The binder covers a broad surface of a GreA/GreB family elongation factor from Flavobacteriaceae, where helices, strands and loops present aromatic and aliphatic side chains among charged ones.

Target sequence: MKYKNLLIEKKEHKKLLNLLDSAHYDNAPIFKRAIGTLKNELKTVKICNENDMPEDVVRFNSQVTIETPFEVTKTYQIVRPDERDLKRDKISILSPMALALFGYSTGDEIEWQFPSGLSKFKIKQVQKLKHTTSIHKQIVS

Starting minibinder: MIEEFVKFLEQLGETSSRPRAKDGLLALAEWVKSGGKEFKKFKDEFEDEAEISFEIFKFELAQ

Predicted complex (target, then binder):
Amino acid sequence: MKYKNLLIEKKEHKKLLNLLDSAHYDNAPIFKRAIGTLKNELKTVKICNENDMPEDVVRFNSQVTIETPFEVTKTYQIVRPDERDLKRDKISILSPMALALFGYSTGDEIEWQFPSGLSKFKIKQVQKLKHTTSIHKQIVS
Amino acid sequence: MIEEFVKFLEQLGETSSRPRAKDGLLALAEWVKSGGKEFKKFKDEFEDEAEISFEIFKFELAQ
């Protein structure tokens, strides 16, 4: 992990905790554990002002470019659950992939043992985008 | 082909060194195994994840 501590902006910290608290009701101990793991990590985070947040940390509305196994590169935007749209490469923050990526940074890797051998997902680029929520408000209003 | 996909997801989850990635993959495997009947509140999230993961599974099968 590139940064020693999980870094999160103050308003995003509250928003994420609220989402995780509302999400924990399933009968699936394994997924409840993944949510609980992130909730526990959020207890020891370093809370930053927006100006102090590194540009390369995966956050709300981050556009994340990942090199998947077999040299396939994909870019996703991590959005609120109600903004999910896989056809436009927008994945919910509560999705398994987004939960696994949150708080990681450019250059970080996830290693997995595939049947064909050891394989890696690599975070190639992180770019923060702010337009999704604002565009929604403008359209509705 | 569903059983092979489930086994693929279980192997990735069981061998993952990252706790959030491990738990996410094992949950996806259970969701697929149940025919989408588990974790109904997260149906959209798991459908998206299954679609992404199935594309990776197809690349692995081609090896």
């Amino acid at each position: 992990m590139k940064y020693k501590n999980l870094l999160i902006e103050k308003k995003e910290h509250k928003k994420l905790l609220n989402l995780l608290d509302s999400a924990h009701y399933d009968n699936a101990p394994i997924f409840k554990r993944a949510i609980g793991t992130l909730k526990n990590e959020l207890k020891t985070v370093k809370i930053c002002n927006e100006n102090d947040m590194p540009e390369d940390v995966v956050r709300f509305n981050s556009q994340v470019t990942i090199e998947t196994p077999f040299e396939v590169t994909k870019t996703y935007q991590i959005v609120r659950p109600d903004e999910r749209d896989l056809k436009r490469d927008k994945i919910s923050i509560l999705s398994p992939m987004a939960l696994a990526l949150f708080g990681y940074s450019t250059g970080d890797e996830i290693e997995w043992q595939f049947p064909s051998g050891l394989s890696k997902f690599k975070i190639k680029q992180v770019q923060k985008l702010k337009h999704t929520t604002s565009i929604h408000k403008q359209i509705v209003s | 082909m569903i059983e092979e996909f489930v086994k693929f997801l279980e192997q990735l989850g069981e061998t993952s060194s990252r706790p959030r990635a491990k738990d996410g993959l094992l949950a996806l495997a259970e969701w697929v195994k149940s025919g989408g009947k588990e974790f109904k509140k997260f149906k959209d999230e798991f459908e998206d994840e299954a679609e992404i993961s199935f594309e990776i599974f197809k690349f692995e099968l081609a090896q």

No experiment stands behind the structures or outcomes here; all are computed predictions. Each round makes substitutions in the template, the best binder so far.

## Round 1

Problem: Is F39Y/F59V predicted to strengthen binding to the target?

Solution: No, predicted binding stays about the same, and the template stands. In the binder's loop, Y39 keeps the contact with target A28 and adds F31. On helix 3, the smaller V59 still meets target F70 but no longer reaches V72. The gain and loss may cancel.

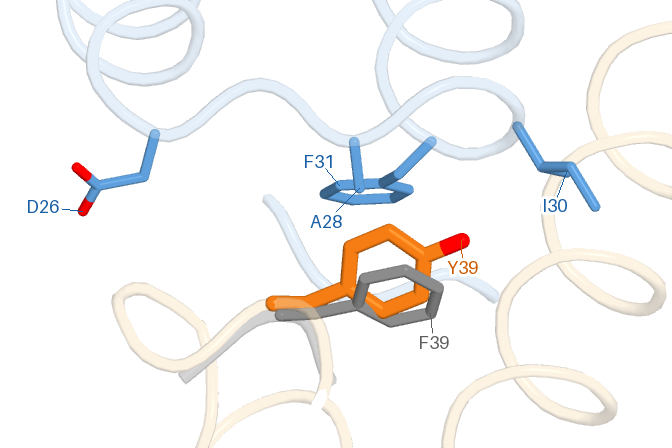
F39Y near target D26, A28, I30 and F31, with the old side chain gray, the new one orange and target residues blue. Only one of the repeated predictions is pictured each time, with dashes for its possible hydrogen bonds; a bond that most other predictions lack is treated as absent in the text.

## Round 2

Problem: Comment on whether E45T/Q63N favours or disfavours predicted binding.

Solution: It disfavours predicted binding and is dropped. On helix 3, E45 hydrogen-bonds to target S92 and touches S95, whereas T45 keeps only S95. At the binder's tip, N63 retains target F70 but loses S116. Both side chains are shorter, so lost reach at either site could be responsible.

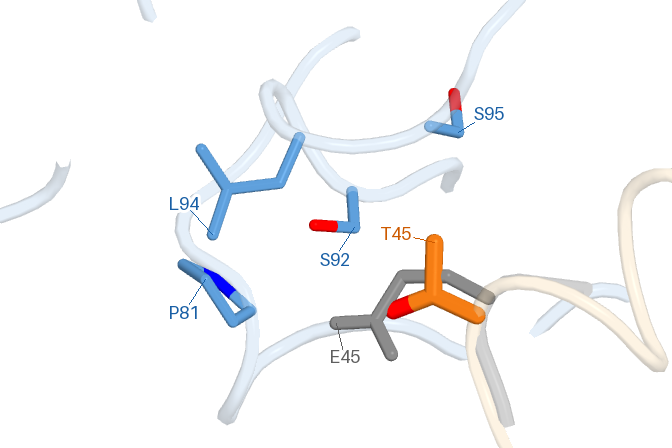
E45T beside target P81, S92, L94 and S95.

## Round 3

Problem: In your view, does R18M make the binder stick better in the model?

Solution: No, modelled binding stays roughly where it was, so R18 remains. This loop arginine hydrogen-bonds to target Y104 and the E109 backbone. Methionine gives up those bonds but still lies against Y104 and I110, suggesting that nonpolar contact is enough here.

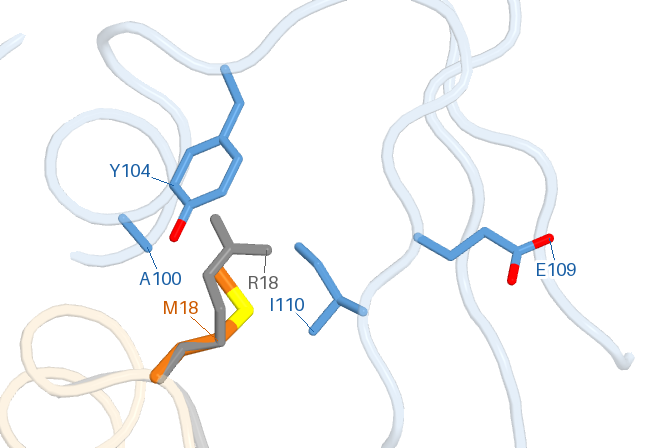
R18M with target A100, Y104, E109 and I110.

## Round 4

Problem: Is it true that L26F/Q63V would leave predicted binding unaffected?

Solution: No, predicted binding drops, and the template stands. On helix 2, L26 rests against target I30, which the larger F26 only grazes. V63 keeps target F70 but loses S116, as N63 did. That recurring loss hints that glutamine's length matters, though neither replacement is tested alone.

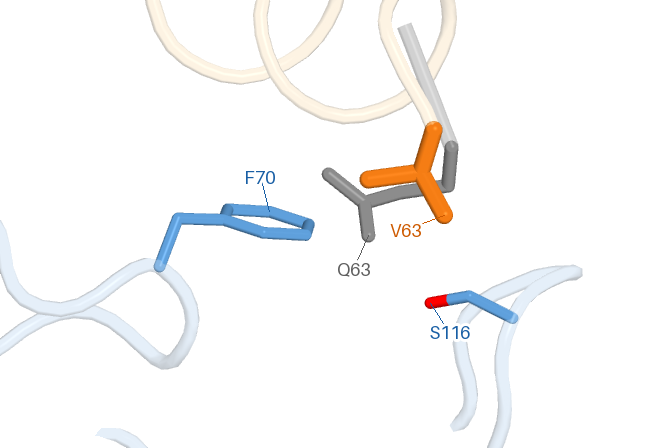
Q63V next to target F70 and S116.

## Round 5

Problem: Suppose D23Y were present. Would the design be a poorer binder in the prediction?

Solution: No, it is predicted to be a better one, and D23Y enters the template. On helix 2, D23 forms a salt bridge with target R33 and touches A34. Tyrosine gives up the bridge but keeps both neighbours, while binder A27 gains target I30. A broad ring probably covers this target helix better than a small carboxylate does.

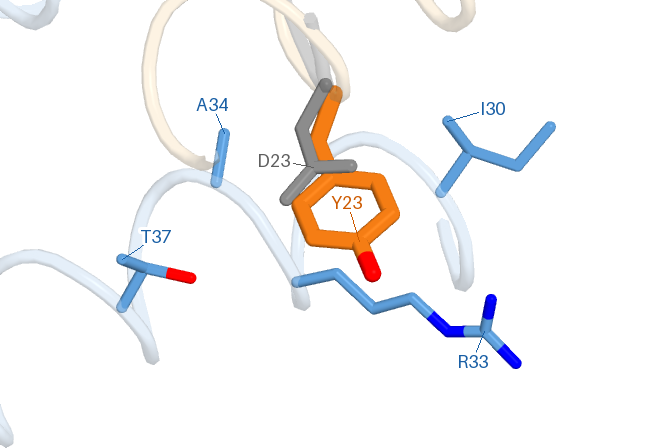
D23Y alongside target I30, R33, A34 and T37.

## Round 6

Problem: Following F59E/E60D, how does predicted binding compare with the template's?

Solution: It is predicted to bind better, and both substitutions are kept. Near the end of helix 3, E59 preserves phenylalanine's contacts with target F70 and V72, adding a hydrogen bond to T68 and a salt bridge with K74. The shorter D60 trades target P115 for F70 and still hydrogen-bonds to S116. The new polar pairings are a plausible cause, but either substitution could contribute.

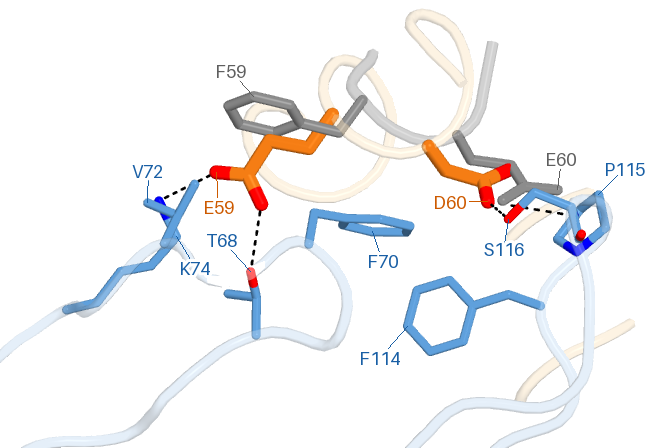
F59E and E60D among target T68, F70, V72, K74, F114, P115 and S116.

## Round 7

Problem: Does A21T/K40E strengthen computed binding?

Solution: No, computed binding gets much weaker, and the pair is discarded. On helix 2, T21 keeps alanine's contact with target W112 and adds A100. Loop position 40 has no lasting target contact with either charge. Hydrogen bonds from binder S16 to target W112 and binder E59 to target T68 disappear, but the contacts do not clearly explain so large a fall.

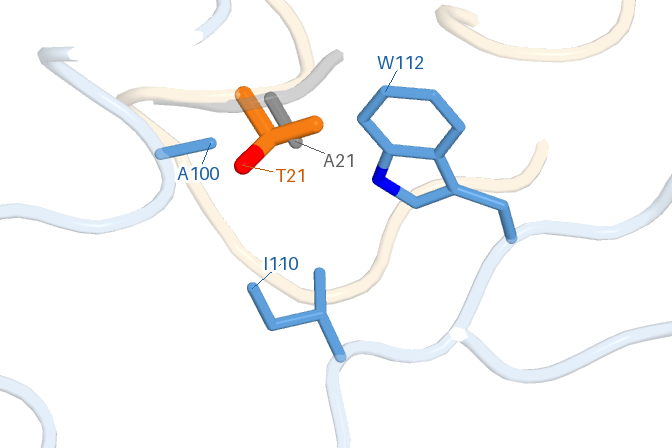
A21T near target A100, I110 and W112.

## Round 8

Problem: Comment on whether S53W favours or disfavours modelled binding.

Solution: It does neither in the model, so the template is unchanged. S53, on helix 3, makes no steady contact, whereas tryptophan reaches target M97, W112 and F121. This hydrophobic patch should suit an indole ring, but the benefit may be offset as binder S16 and E59 lose their hydrogen bonds to target W112 and T68.

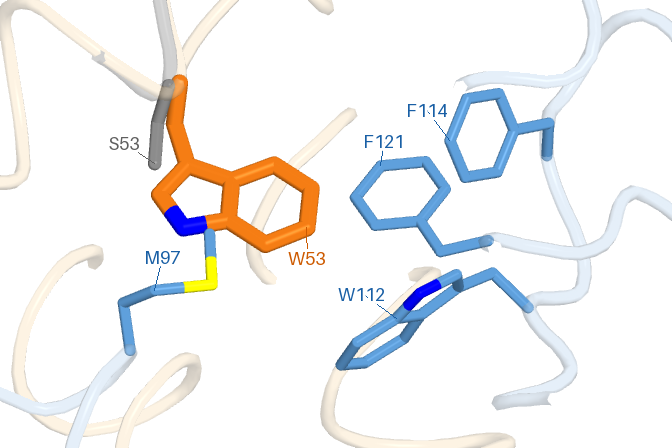
S53W facing target M97, W112, F114 and F121.

## Round 9

Problem: Would you expect E49D to make the binder stick better?

Solution: No, predicted binding stays about level, and the substitution is not adopted. Either acid at this helix 3 position touches target P96 and M97 and hydrogen-bonds to the M97 backbone, so the shorter one apparently does the same job.

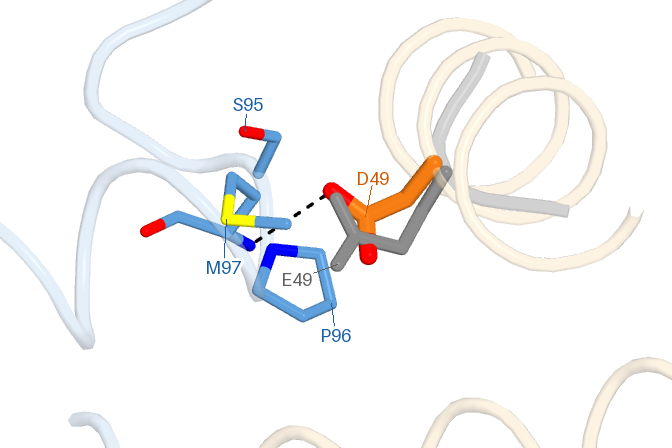
E49D beside target S95, P96 and M97.

## Round 10

Problem: Is it true that Y23M would leave computed binding unaffected?

Solution: No, computed binding drops sharply, and Y23 stays. From helix 2, the template's tyrosine spans target I30, R33 and A34, while methionine meets only A34. Binder P19 also loses target T37. Hydrophobicity alone seems insufficient, and the ring's breadth probably matters.

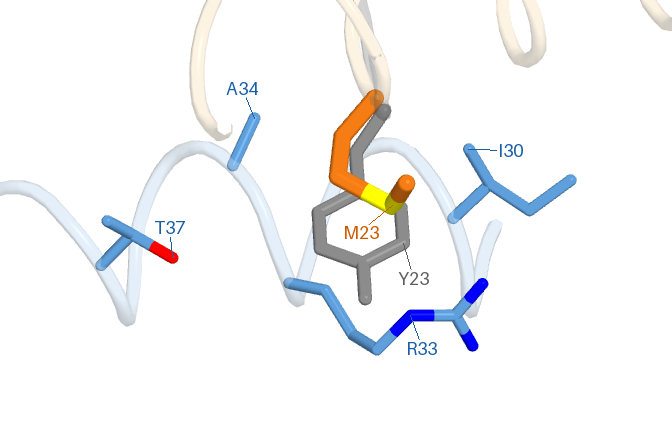
Y23M with target I30, R33, A34 and T37.

## Round 11

Problem: Suppose L25M/K41P were present. Would predicted binding be poorer?

Solution: No, it is predicted to be better, and both join the template. On helix 2, M25 meets target W112 as leucine did. In the binder's loop, P41 exchanges lysine's hydrogen bond to the target S22 backbone for contact with H24, and neighbouring F42 gains target Y25. Proline may stiffen the loop in a useful shape, though its effect cannot be separated from methionine's.

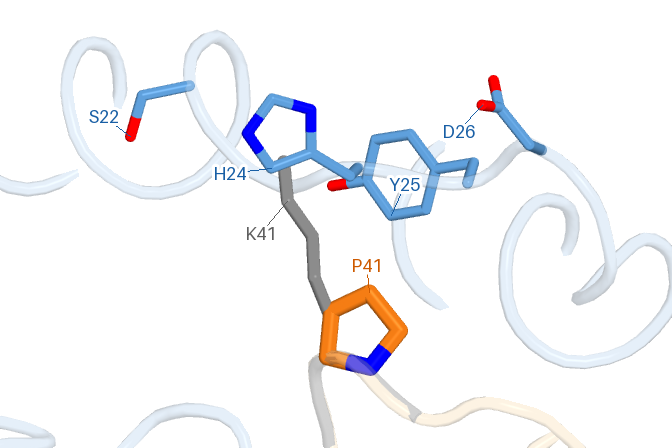
K41P near target S22, H24, Y25 and D26.

## Round 12

Problem: Following D48E/I56V, how does the design compare with the template in modelled binding?

Solution: It binds far worse in the model and is set aside. Both positions lie on helix 3. E48 gains a hydrogen bond to target Y76 but loses aspartate's salt bridge with R84, which binder E45 picks up. V56 keeps target T68 and F114 while trading K74 for F70. Binder P41 and F42 also lose target H24, so the cost may come from a wider shift of the interface.

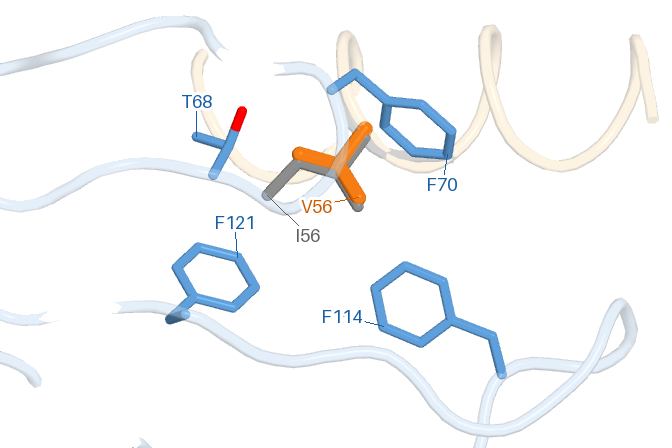
I56V with target T68, F70, F114 and F121, the old binder laid onto the new pose.

## Round 13

Problem: Is E49D/S53W predicted to strengthen binding?

Solution: Yes, it strengthens predicted binding, and both are carried forward. On helix 3, D49 keeps glutamate's contacts and adds a hydrogen bond to target S95. A turn away, W53 lies against target M97, W112, F114 and F121, where serine had no steady partner. Each was neutral alone, so the shorter acid may help the ring settle, although the template has also acquired L25M/K41P since those rounds.

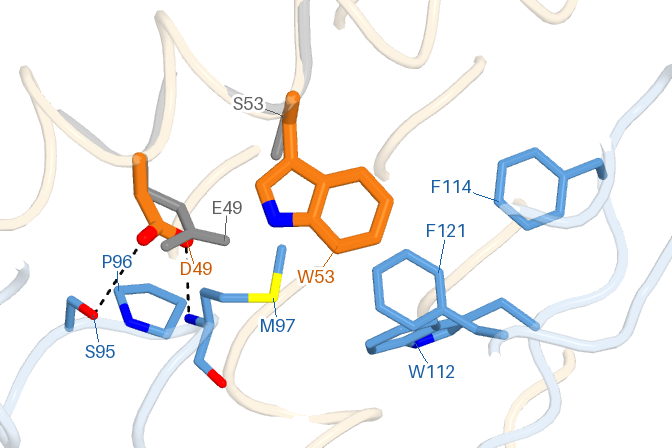
E49D and S53W with target S95, P96, M97, W112, F114 and F121.

## Round 14

Problem: Comment on whether F42W/I56L favours or disfavours computed binding.

Solution: It disfavours computed binding and is not kept. In the loop, W42 retains phenylalanine's contacts with target A23, Y25 and F31 and adds L94. On helix 3, L56 trades target K74 for F70, as V56 did. Binder E59 loses its hold on target T68, V72 and K74, which may outweigh the added packing, though neither substitution is isolated.

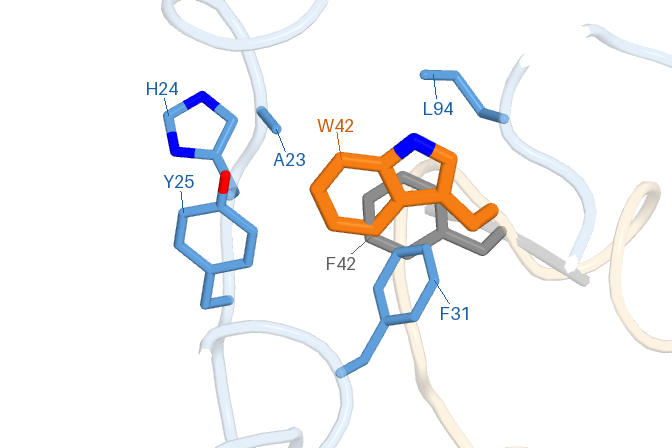
F42W among target A23, H24, Y25, F31 and L94.

## Round 15

Problem: In your view, does A27L/E45Q make the binder stick better in the prediction?

Solution: No, it makes predicted binding worse, and the template stands. On helix 2, L27 adds target A34 to alanine's I30 and F31, but binder Y23 loses I30 and its hydrogen bond to R33, perhaps through crowding. On helix 3, the uncharged Q45 loses glutamate's hydrogen bond to target S92 and its contact with L94. Either change could account for the decline.

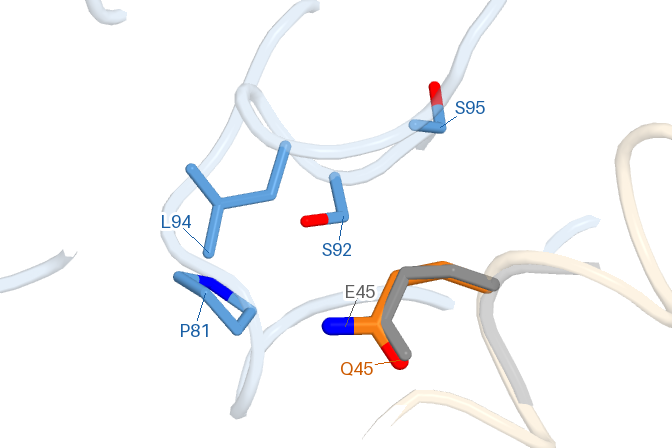
E45Q next to target P81, S92, L94 and S95.

## Round 16

Problem: Is it true that Y23A/E45S would leave modelled binding unaffected?

Solution: No, modelled binding falls, and the pair is dropped. On helix 2, alanine keeps only target A34, giving up tyrosine's hold on I30 and R33, as methionine did. On helix 3, S45 still hydrogen-bonds to target S92 but loses L94. The missing ring is a likely contributor, leaving serine's share uncertain.

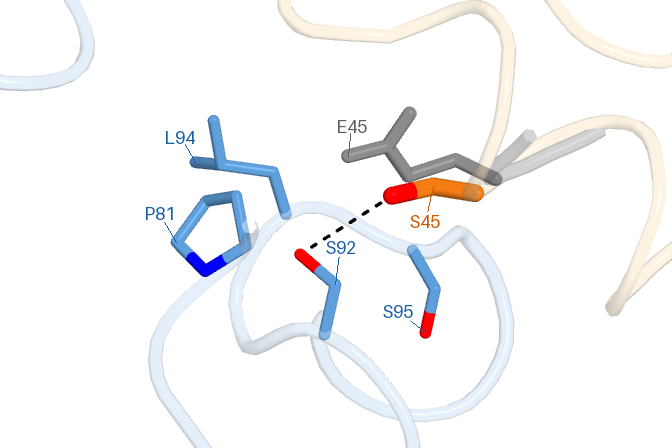
E45S near target P81, S92, L94 and S95.

## Round 17

Problem: Suppose D60K were present. Would the design be expected to bind more poorly?

Solution: Yes, it is predicted to be a poorer binder, so D60 stays. At the end of helix 3, lysine still touches target F70 and F114 but loses the hydrogen bonds to the S116 side chain and backbone. Both aspartate and glutamate make those bonds, suggesting that this site needs an acceptor, which lysine's ammonium group cannot be.

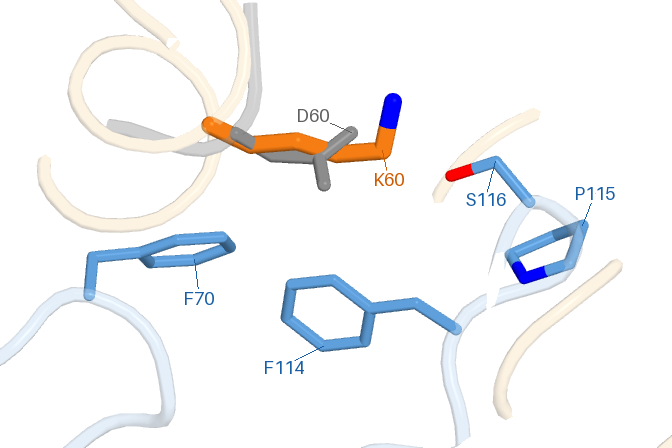
D60K beside target F70, F114, P115 and S116.

## What the target wants

The best design carries D23Y/L25M/K41P/E49D/S53W/F59E/E60D. It is predicted to bind far better than the starting binder, with a confidently modelled interface.

Final sequence: MIEEFVKFLEQLGETSSRPRAKYGMLALAEWVKSGGKEFKPFKDEFEDDAEIWFEIFKEDLAQ

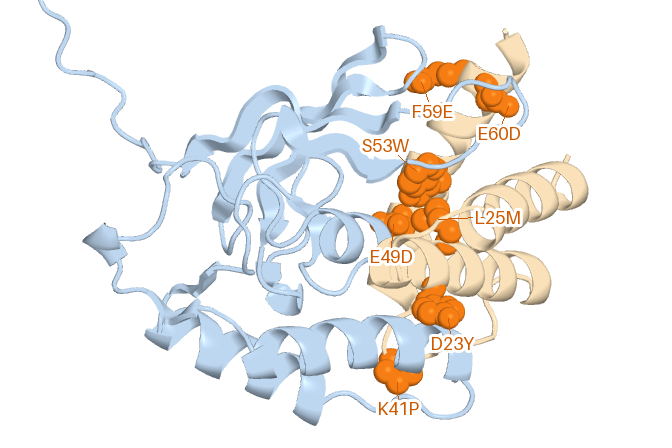
The whole final complex, with the target pale blue, the binder pale orange and side chains that differ from the start as orange spheres.

The predictions favor tyrosine at binder position 23, spread across target I30, R33 and A34, and an acid at 60 to accept hydrogen bonds from target S116. Single substitutions support both preferences. In combinations, they also favor E59 beside target T68 and K74, D49 with W53 over target M97 and its aromatic neighbours, and M25 with the loop proline P41.

Binder F8 and L12 cover the target's W112 to P115 stretch, R20 pairs with target E41, and F46 meets target F31 and P96, though none is varied here. Binder position 18 tolerates methionine.

The predictions argue against methionine or alanine at binder position 23 and lysine at 60. More tentatively, since the evidence comes from paired substitutions, they favor keeping binder E45, I56 and Q63 and avoiding A21T/K40E, D48E and added bulk at 26, 27 or 42.